Designing a minibinder against tRNA pseudouridine synthase D

The binder covers a target surface where arginine side chains lie among leucine and tyrosine, offering both positive charge and nonpolar contact. The target is tRNA pseudouridine synthase D from Myxococcota, and the binder is a helical protein of 74 residues. Every structure and binding outcome described here comes from computational prediction, not measurement.

Target sequence: MSWTPPKVRPRGRIKASPEDFVVDEIPLYDASGAGDHLYIHLRKRLRTTEEVVRDVSRALGVKPRDVGYAGLKDKVAVATQWISVPASHADPERDARARALAIDGVEILEVTRHNNKLRTGHLRANRFDLVVRDLPPGAAAEVTATLEEIGRRGAPNAFGTQRFGRDGRNADRARGWLSGSSQPPRDLRLKRLLFSAWQSAIFNAVLEARLTDGTWDVPQEGDVLKKEDSGGLFVCSDVQVDRERAKAGEVCPTGPIPGPKMTSPSGAVLELEERIAAPLMEGVDLSRAKGLGDGTRRPLRMRVEGLEVTPIGEHGDACRVRFVLPKGAYATEVVGLAVDLSIENSASSSESSGIQGDDPSDDERTEPR

Starting binder: MLFDNMPEDILEEFKELAKDYIEKNKIEVDDDIDTDEVFEKFMKFLDESGIFDVEKNKDEYKVLFNMVIRELME

Backbone model:
Amino acid sequence: MSWTPPKVRPRGRIKASPEDFVVDEIPLYDASGAGDHLYIHLRKRLRTTEEVVRDVSRALGVKPRDVGYAGLKDKVAVATQWISVPASHADPERDARARALAIDGVEILEVTRHNNKLRTGHLRANRFDLVVRDLPPGAAAEVTATLEEIGRRGAPNAFGTQRFGRDGRNADRARGWLSGSSQPPRDLRLKRLLFSAWQSAIFNAVLEARLTDGTWDVPQEGDVLKKEDSGGLFVCSDVQVDRERAKAGEVCPTGPIPGPKMTSPSGAVLELEERIAAPLMEGVDLSRAKGLGDGTRRPLRMRVEGLEVTPIGEHGDACRVRFVLPKGAYATEVVGLAVDLSIENSASSSESSGIQGDDPSDDERTEPR
Amino acid sequence: MLFDNMPEDILEEFKELAKDYIEKNKIEVDDDIDTDEVFEKFMKFLDESGIFDVEKNKDEYKVLFNMVIRELME
């Protein structure tokens, strides 16, 4: 049965306190117990990873640049992560100092060793445990129902607003130079980012059309499908079989990332993609994008591992939401499918996480700020 | 954090743009660098491009910029 996330969503707030935004880093590998690097598992509250690195490096007598970490965690959060510190076998006192660290907002959970520095990007995933507050009375049931469908089907895999810049104009700027009406940026990286924004706008437009007609997670004849296990692409020719495979999480319909090597769908899917893309393709000469990207197929949905939702509060005005996301995926994009999230205060207090839908953030009661 | 709320490819392009900016403007990365001054100049450069929302994400960009400075001091 077709289903699409609702466009009208109850308002709600996240990050009312750090305890409402719990993040546990899931490491890519387990430390071996031996080697020239201390591996320190810590929990931080109201601290950036950079601040923790600075304090740890000072306390242990190492340079901050020699401290490794897999990723940065939100300041307004309770977050666990690993860091690494170089530590010669000839200095066992550093192990003891690490276990005894007394740093404001930081709890040392475990100290062990490994044979290499922990590197950026070397995490498997992040586990999120969030509380959404300030929902209208009784709205927690609606939010729960929506998130349960997301847990079964996956989330729409749209590109977020960061890709499109201030006021969403990056794709239009790219189309301007691709059509010859303006000059591209001289910097190749900026040129590549603009081209990517244009590709992403076409993908998002096709995804929106398929959300509207309810086919975003339902294979159609002529669809280019992606295998979840291998990433391999094939054209849907047995709709009945492939719809069952999609329900089982084995395959996923894809949308276009335009380019010279993009695999094309057929039939009605191709006609849809061409119709939807036409305004963004007007006047475009892809020879102007030579070397910027070959194109590909992008899945229309992203699976959300372990999604669980629990309504809380005595008036149906809050929900606890738990899930696991790979690196680079946005927790607030998942919750935002069911909740019109209030925008956290963007003050210079150096806090941010995810994209917020509304003004301003609240404390634990129903008041923002 | 930054890596939790920004696409990985945008994070990498930002870091490379910062490195290129430092090299192109012949900025010496040593213990005497005024990191805040260089950051503000770089953010003006990015703002003029129109590609990044520099006001919305300034704190995240500052963390990334400081990471780049640390890498370049090696």

Each mutant is built on the running best and compared with it. The binder settles somewhat differently in every model, so contacts can change far from a replacement.

We begin with Asn57→Asp/Asp59→Glu, in the binder's third helix. Asn57 hydrogen-bonds to target Gln162, while Asp59 has no consistent partner. Predicted binding is essentially unchanged, and the starting design remains the running best. Asp57 keeps the hydrogen bond and Glu59 stays unengaged, so the interface probably sees little difference.

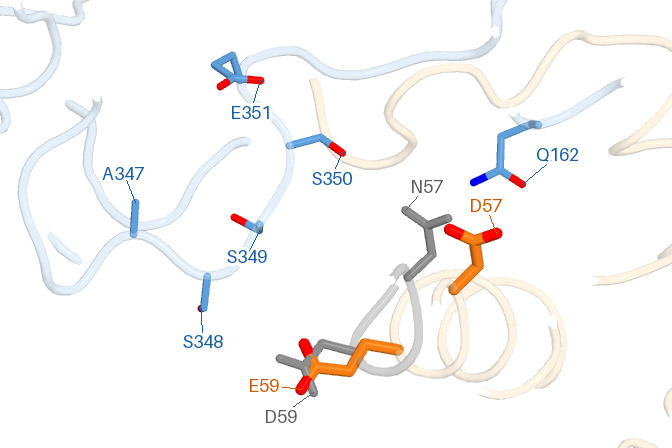
Asn57→Asp/Asp59→Glu near target Gln162 and Glu351, with old side chains gray, new ones orange and target residues blue. In every panel, a dashed line is a polar contact in that particular model; a bond that most other predictions lack is treated as absent in the text.

Next comes Met1→Leu/Ile51→Asp. Binder Met1 only grazes target Leu72. Ile51, in a loop, rests against the target's Leu190, Leu193 and Leu194, and its backbone hydrogen-bonds to Asn170. This mutant is expected to be a far weaker binder and is dropped. Leu1 has no lasting contact. Asp51 keeps the backbone bond and gains a salt bridge to target Arg173, but leaves the leucines. Losing that nonpolar contact is the likely cost, although the replacements are not tested separately.

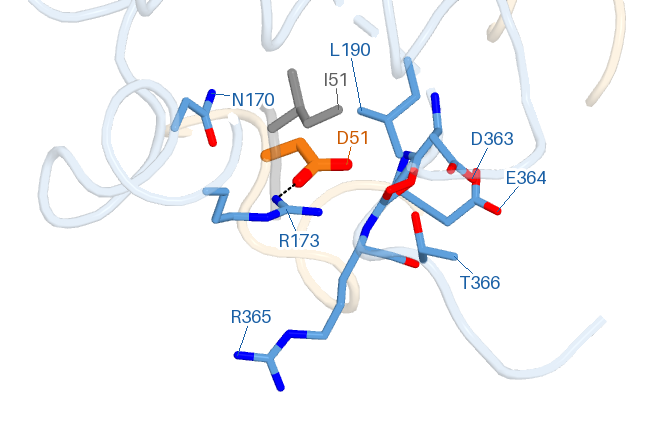
Ile51→Asp with target Asn170, Arg173 and Leu190.

Ile10→Tyr changes a residue in the binder's first helix that lies against target Arg163. A stronger binder is expected, and it becomes the running best. Tyr10 contacts target Gln162 and Leu193, while binder Phe52 now reaches Leu190. The larger ring plausibly spans the space between the target's polar residues and its leucines better than isoleucine does.

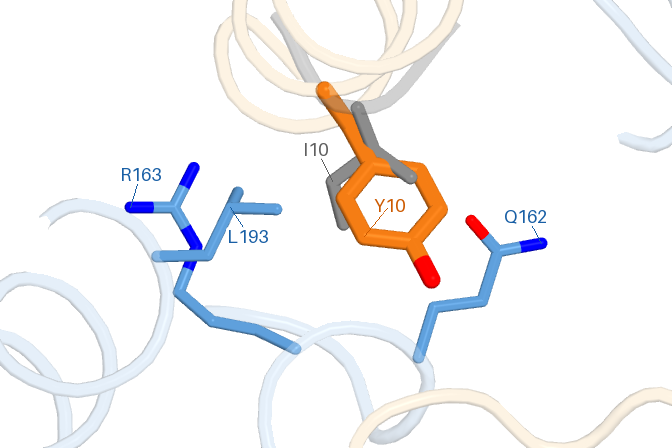
Ile10→Tyr with target Gln162, Arg163 and Leu193.

In Phe3→Lys/Arg70→Ser, binder Phe3 starts out brushing target Asn157. Arg70 hydrogen-bonds to the target's Val67 backbone and Tyr69, and sits near the like charge of Lys117. The mutant is expected to bind more weakly and is set aside. Lys3 meets target Glu333 and Ser70 hydrogen-bonds to Lys117, but the bonds to Val67 and Tyr69 disappear, as does binder Tyr10's contact with Gln162. Either replacement could be responsible.

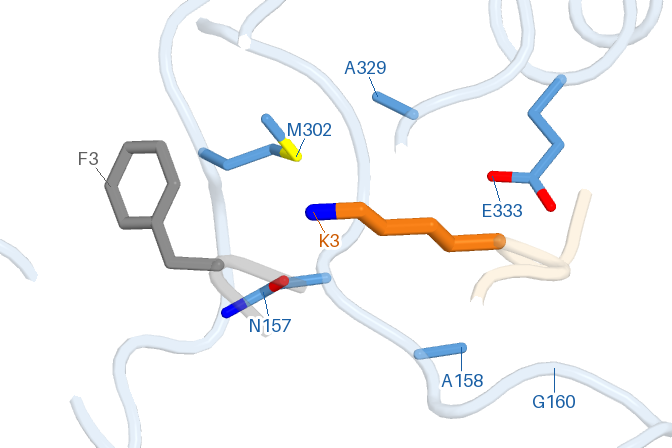
Phe3→Lys near target Asn157 and Glu333, with the old binder overlaid on the new pose.

Glu16→Arg/Leu17→Tyr alters neighbours in the binder's first helix. Glu16 forms a salt bridge with target Arg189, and Leu17 touches Arg189 and Leu190. Here the expectation is a weaker binder, so neither replacement is kept. Arg16 pairs with target Asp187 but puts positive charge beside Arg189, which also loses its bridge to binder Asp20. Tyr17 only skims Leu190. Charge repulsion and poorer packing may both contribute.

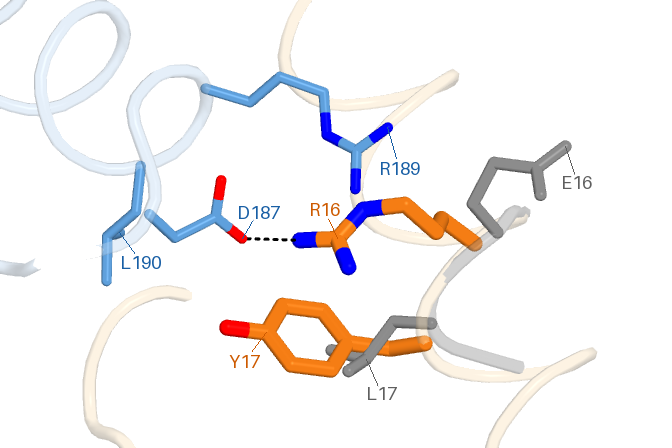
Glu16→Arg/Leu17→Tyr with target Asp187, Arg189 and Leu190, the old binder superimposed on the new pose.

Now consider Glu13→Val/Ile51→Val. Binder Glu13 bridges to target Arg189 and Arg192 and touches Leu193. Ile51 contacts Leu190 and Leu194, with its backbone bonded to Asn170. The pair is expected to give a stronger binder and is carried forward. Val13 nestles against Arg189 and Leu193, Val51 adds Leu193 to the existing contacts, and binder Tyr10 gains a hydrogen bond to the Arg163 backbone. Compact nonpolar packing may be worth more here than Glu13's salt bridges, though neither valine can be credited alone.

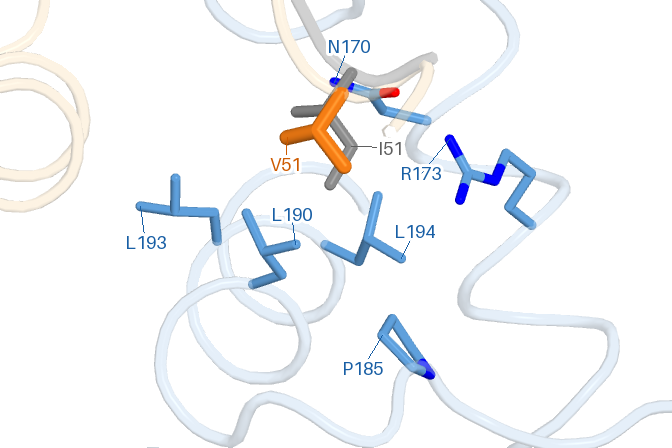
Ile51→Val with target Asn170, Leu190, Leu193 and Leu194.

Leu2→Lys/Val13→Trp replaces binder Leu2, which lies against target Ala155 and Glu333, and Val13, which sits on Arg189 and Leu193. The result is expected to be a much weaker binder and is discarded. Lys2 finds no stable partner, Trp13 contacts Arg192 instead, and binder Tyr10 loses its hydrogen bonds to Arg163 and Asn170. Tryptophan may be too bulky for this spot, but the lysine could share the blame.

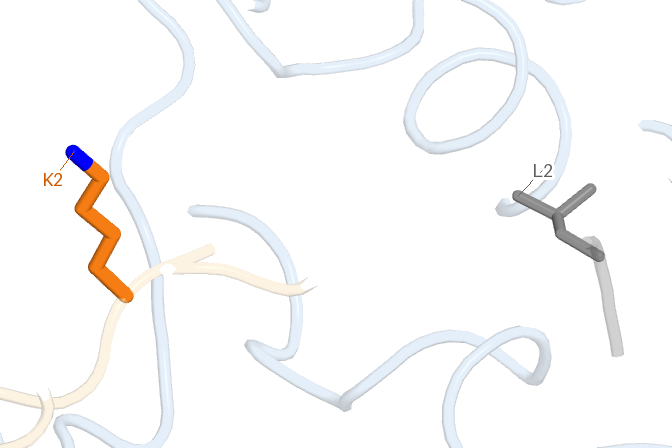
Leu2→Lys, with the old binder overlaid on the new pose and no target residue near enough to draw.

Arg70→Gln, near the binder's end, replaces a side chain that touches target Arg65 and hydrogen-bonds to Tyr69. Binding is expected to be about as strong as before, and the running best stands. Gln70 makes only glancing contact with target Arg65 and Lys117, suggesting that the arginine's interactions contribute little.

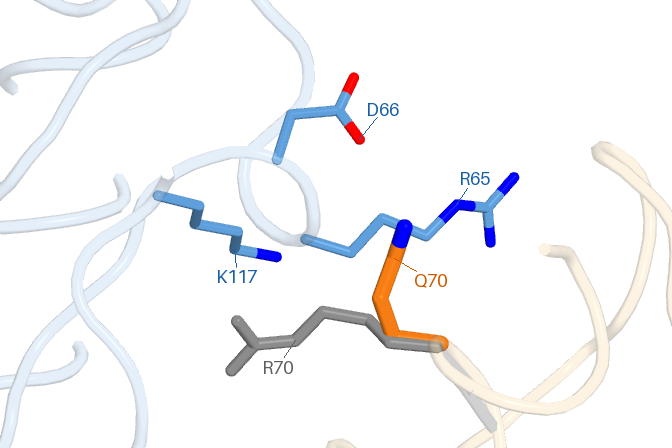
Arg70→Gln near target Arg65, Asp66 and Lys117, with the old binder superimposed on the new pose.

With Pro7→Asp/Glu16→Gln, the binder gives up a loop proline touching target Gln162 and Arg163, and a glutamate bridged to Arg189. The mutant is expected to be neither stronger nor weaker, and is not adopted. Asp7 forms a salt bridge with Arg163, while Gln16 stays against Arg189 without one. The gain and loss may cancel, or both may matter little.

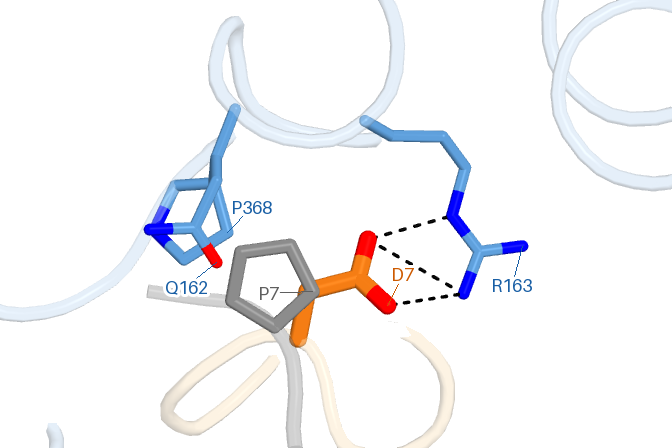
Pro7→Asp with target Gln162 and Arg163.

Leu2→Pro/Asn5→Pro falls in the binder's opening loop. Leu2 contacts target Ala155 and Glu333, while Asn5 lightly touches Gln162, Gly328, Tyr330 and Glu333. We expect a stronger binder, and this mutant takes over as the running best. Pro2 just brushes target Tyr330, and Pro5 rests against it. Between them, binder Asp4 gains contact with target Gly160 and hydrogen bonds to Thr161. Proline restricts the backbone, so the pair may hold the loop in a shape that presents Asp4 well.

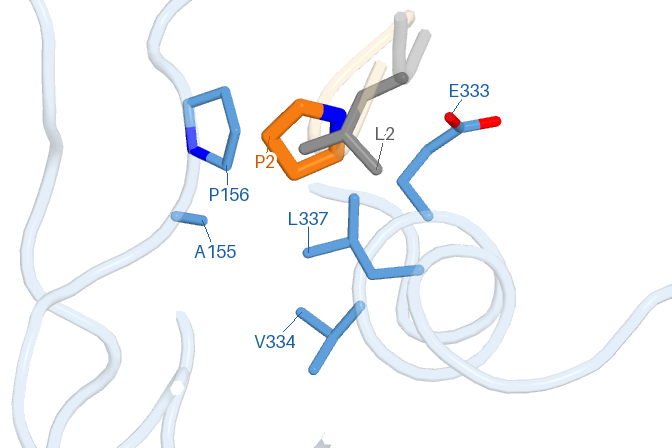
Leu2→Pro near target Ala155, Glu333 and Leu337.

Asp9→Tyr/Leu11→Phe returns to the binder's first helix. Asp9 bridges to target Arg163 and touches Leu193, and Leu11 contacts Ile355. A far weaker binder is expected, and the mutant is dropped. Tyr9 lies against Arg192 and Leu193 with no salt bridge, Phe11 only grazes Gln162 and Tyr330, and binder Asp4 loses its hold on Gly160 and Thr161. The lost charge pair and the added bulk may together unsettle the neighbouring loop.

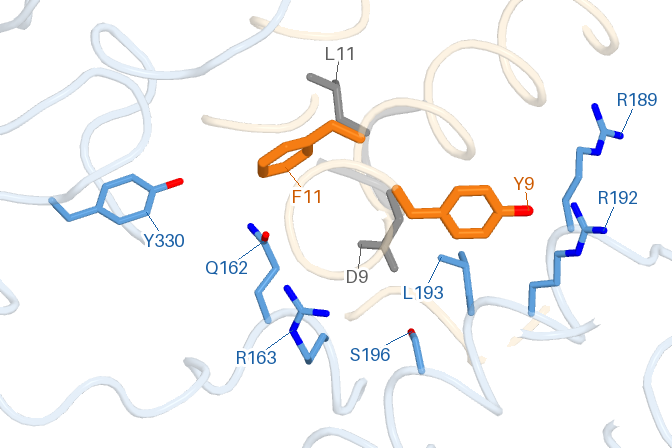
Asp9→Tyr/Leu11→Phe with target Gln162, Arg163, Arg192, Leu193 and Tyr330.

Pro7→Tyr replaces the binder proline that rests on target Arg163. This mutant is expected to be a weaker binder and is not kept. Tyr7 hydrogen-bonds to target Gln162, but binder Asp4 trades Gly160 and Thr161 for salt bridges with Arg163 and Arg298. Since aspartate at position 7 appeared tolerable in an earlier pair, the ring's size is a likelier cause than the loss of proline itself.

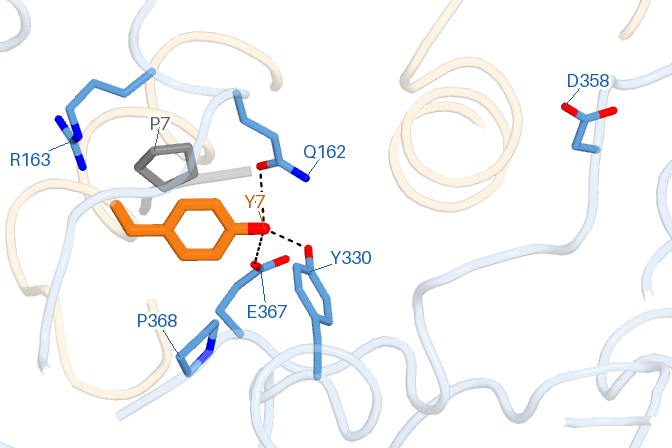
Pro7→Tyr with target Gln162, Arg163 and Tyr330.

In Phe3→Leu/Asp4→Glu, binder Phe3 has only a faint contact with target Glu333, whereas Asp4 touches Gly160 and hydrogen-bonds to Thr161 and the Gln162 backbone. No real change in binding is expected, so the running best stays. Leu3 skims target Tyr330 and Arg365. Glu4 comes near the like charge of Glu333 but still engages Gly160, Thr161 and Gln162, which probably explains the tolerance.

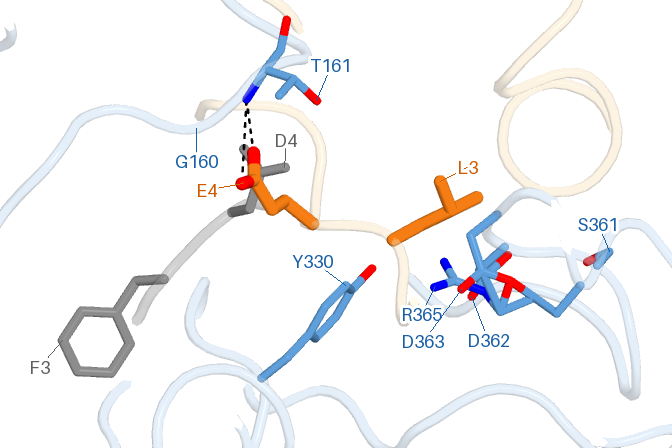
Phe3→Leu/Asp4→Glu with target Gly160, Thr161, Tyr330 and Arg365.

The best design overall carries Leu2→Pro/Asn5→Pro/Ile10→Tyr/Glu13→Val/Ile51→Val. It is expected to be a far stronger binder than the starting design, and its interface is predicted with confidence.

Final binder: MPFDPMPEDYLEVFKELAKDYIEKNKIEVDDDIDTDEVFEKFMKFLDESGVFDVEKNKDEYKVLFNMVIRELME

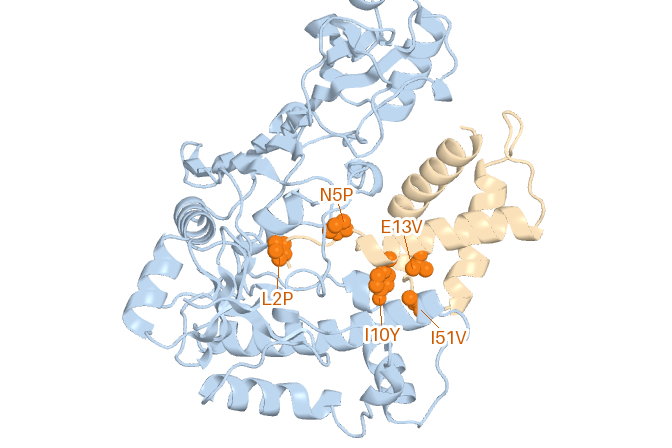
The final complex, with the target pale blue, the binder pale orange and side chains that differ from the start as orange spheres.

For this target, the predictions favor a nonpolar centre with acidic residues around it. Compact nonpolar side chains at binder positions 13 and 51, along with Phe52, cover the patch formed by target Leu190, Leu193 and Leu194. Tyrosine at position 10, the only gain traced to a single replacement, touches Leu193 and Arg163 while hydrogen-bonding to Asn170. Around this centre, binder Asp9 pairs with target Arg163, Glu16 and Asp20 with Arg189, and Asp47 with Arg166. The opening loop fares best with prolines at positions 2 and 5 and an acidic residue at 4 reaching target Thr161, while position 70 seems to matter little.

The models argue against tyrosine at binder position 7 and, from paired replacements only, against charge at 51, positive charge at 16 and large rings at 9, 11 and 13. A new salt bridge is no assurance of better predicted binding when it costs nonpolar packing or the loop's hydrogen bonds.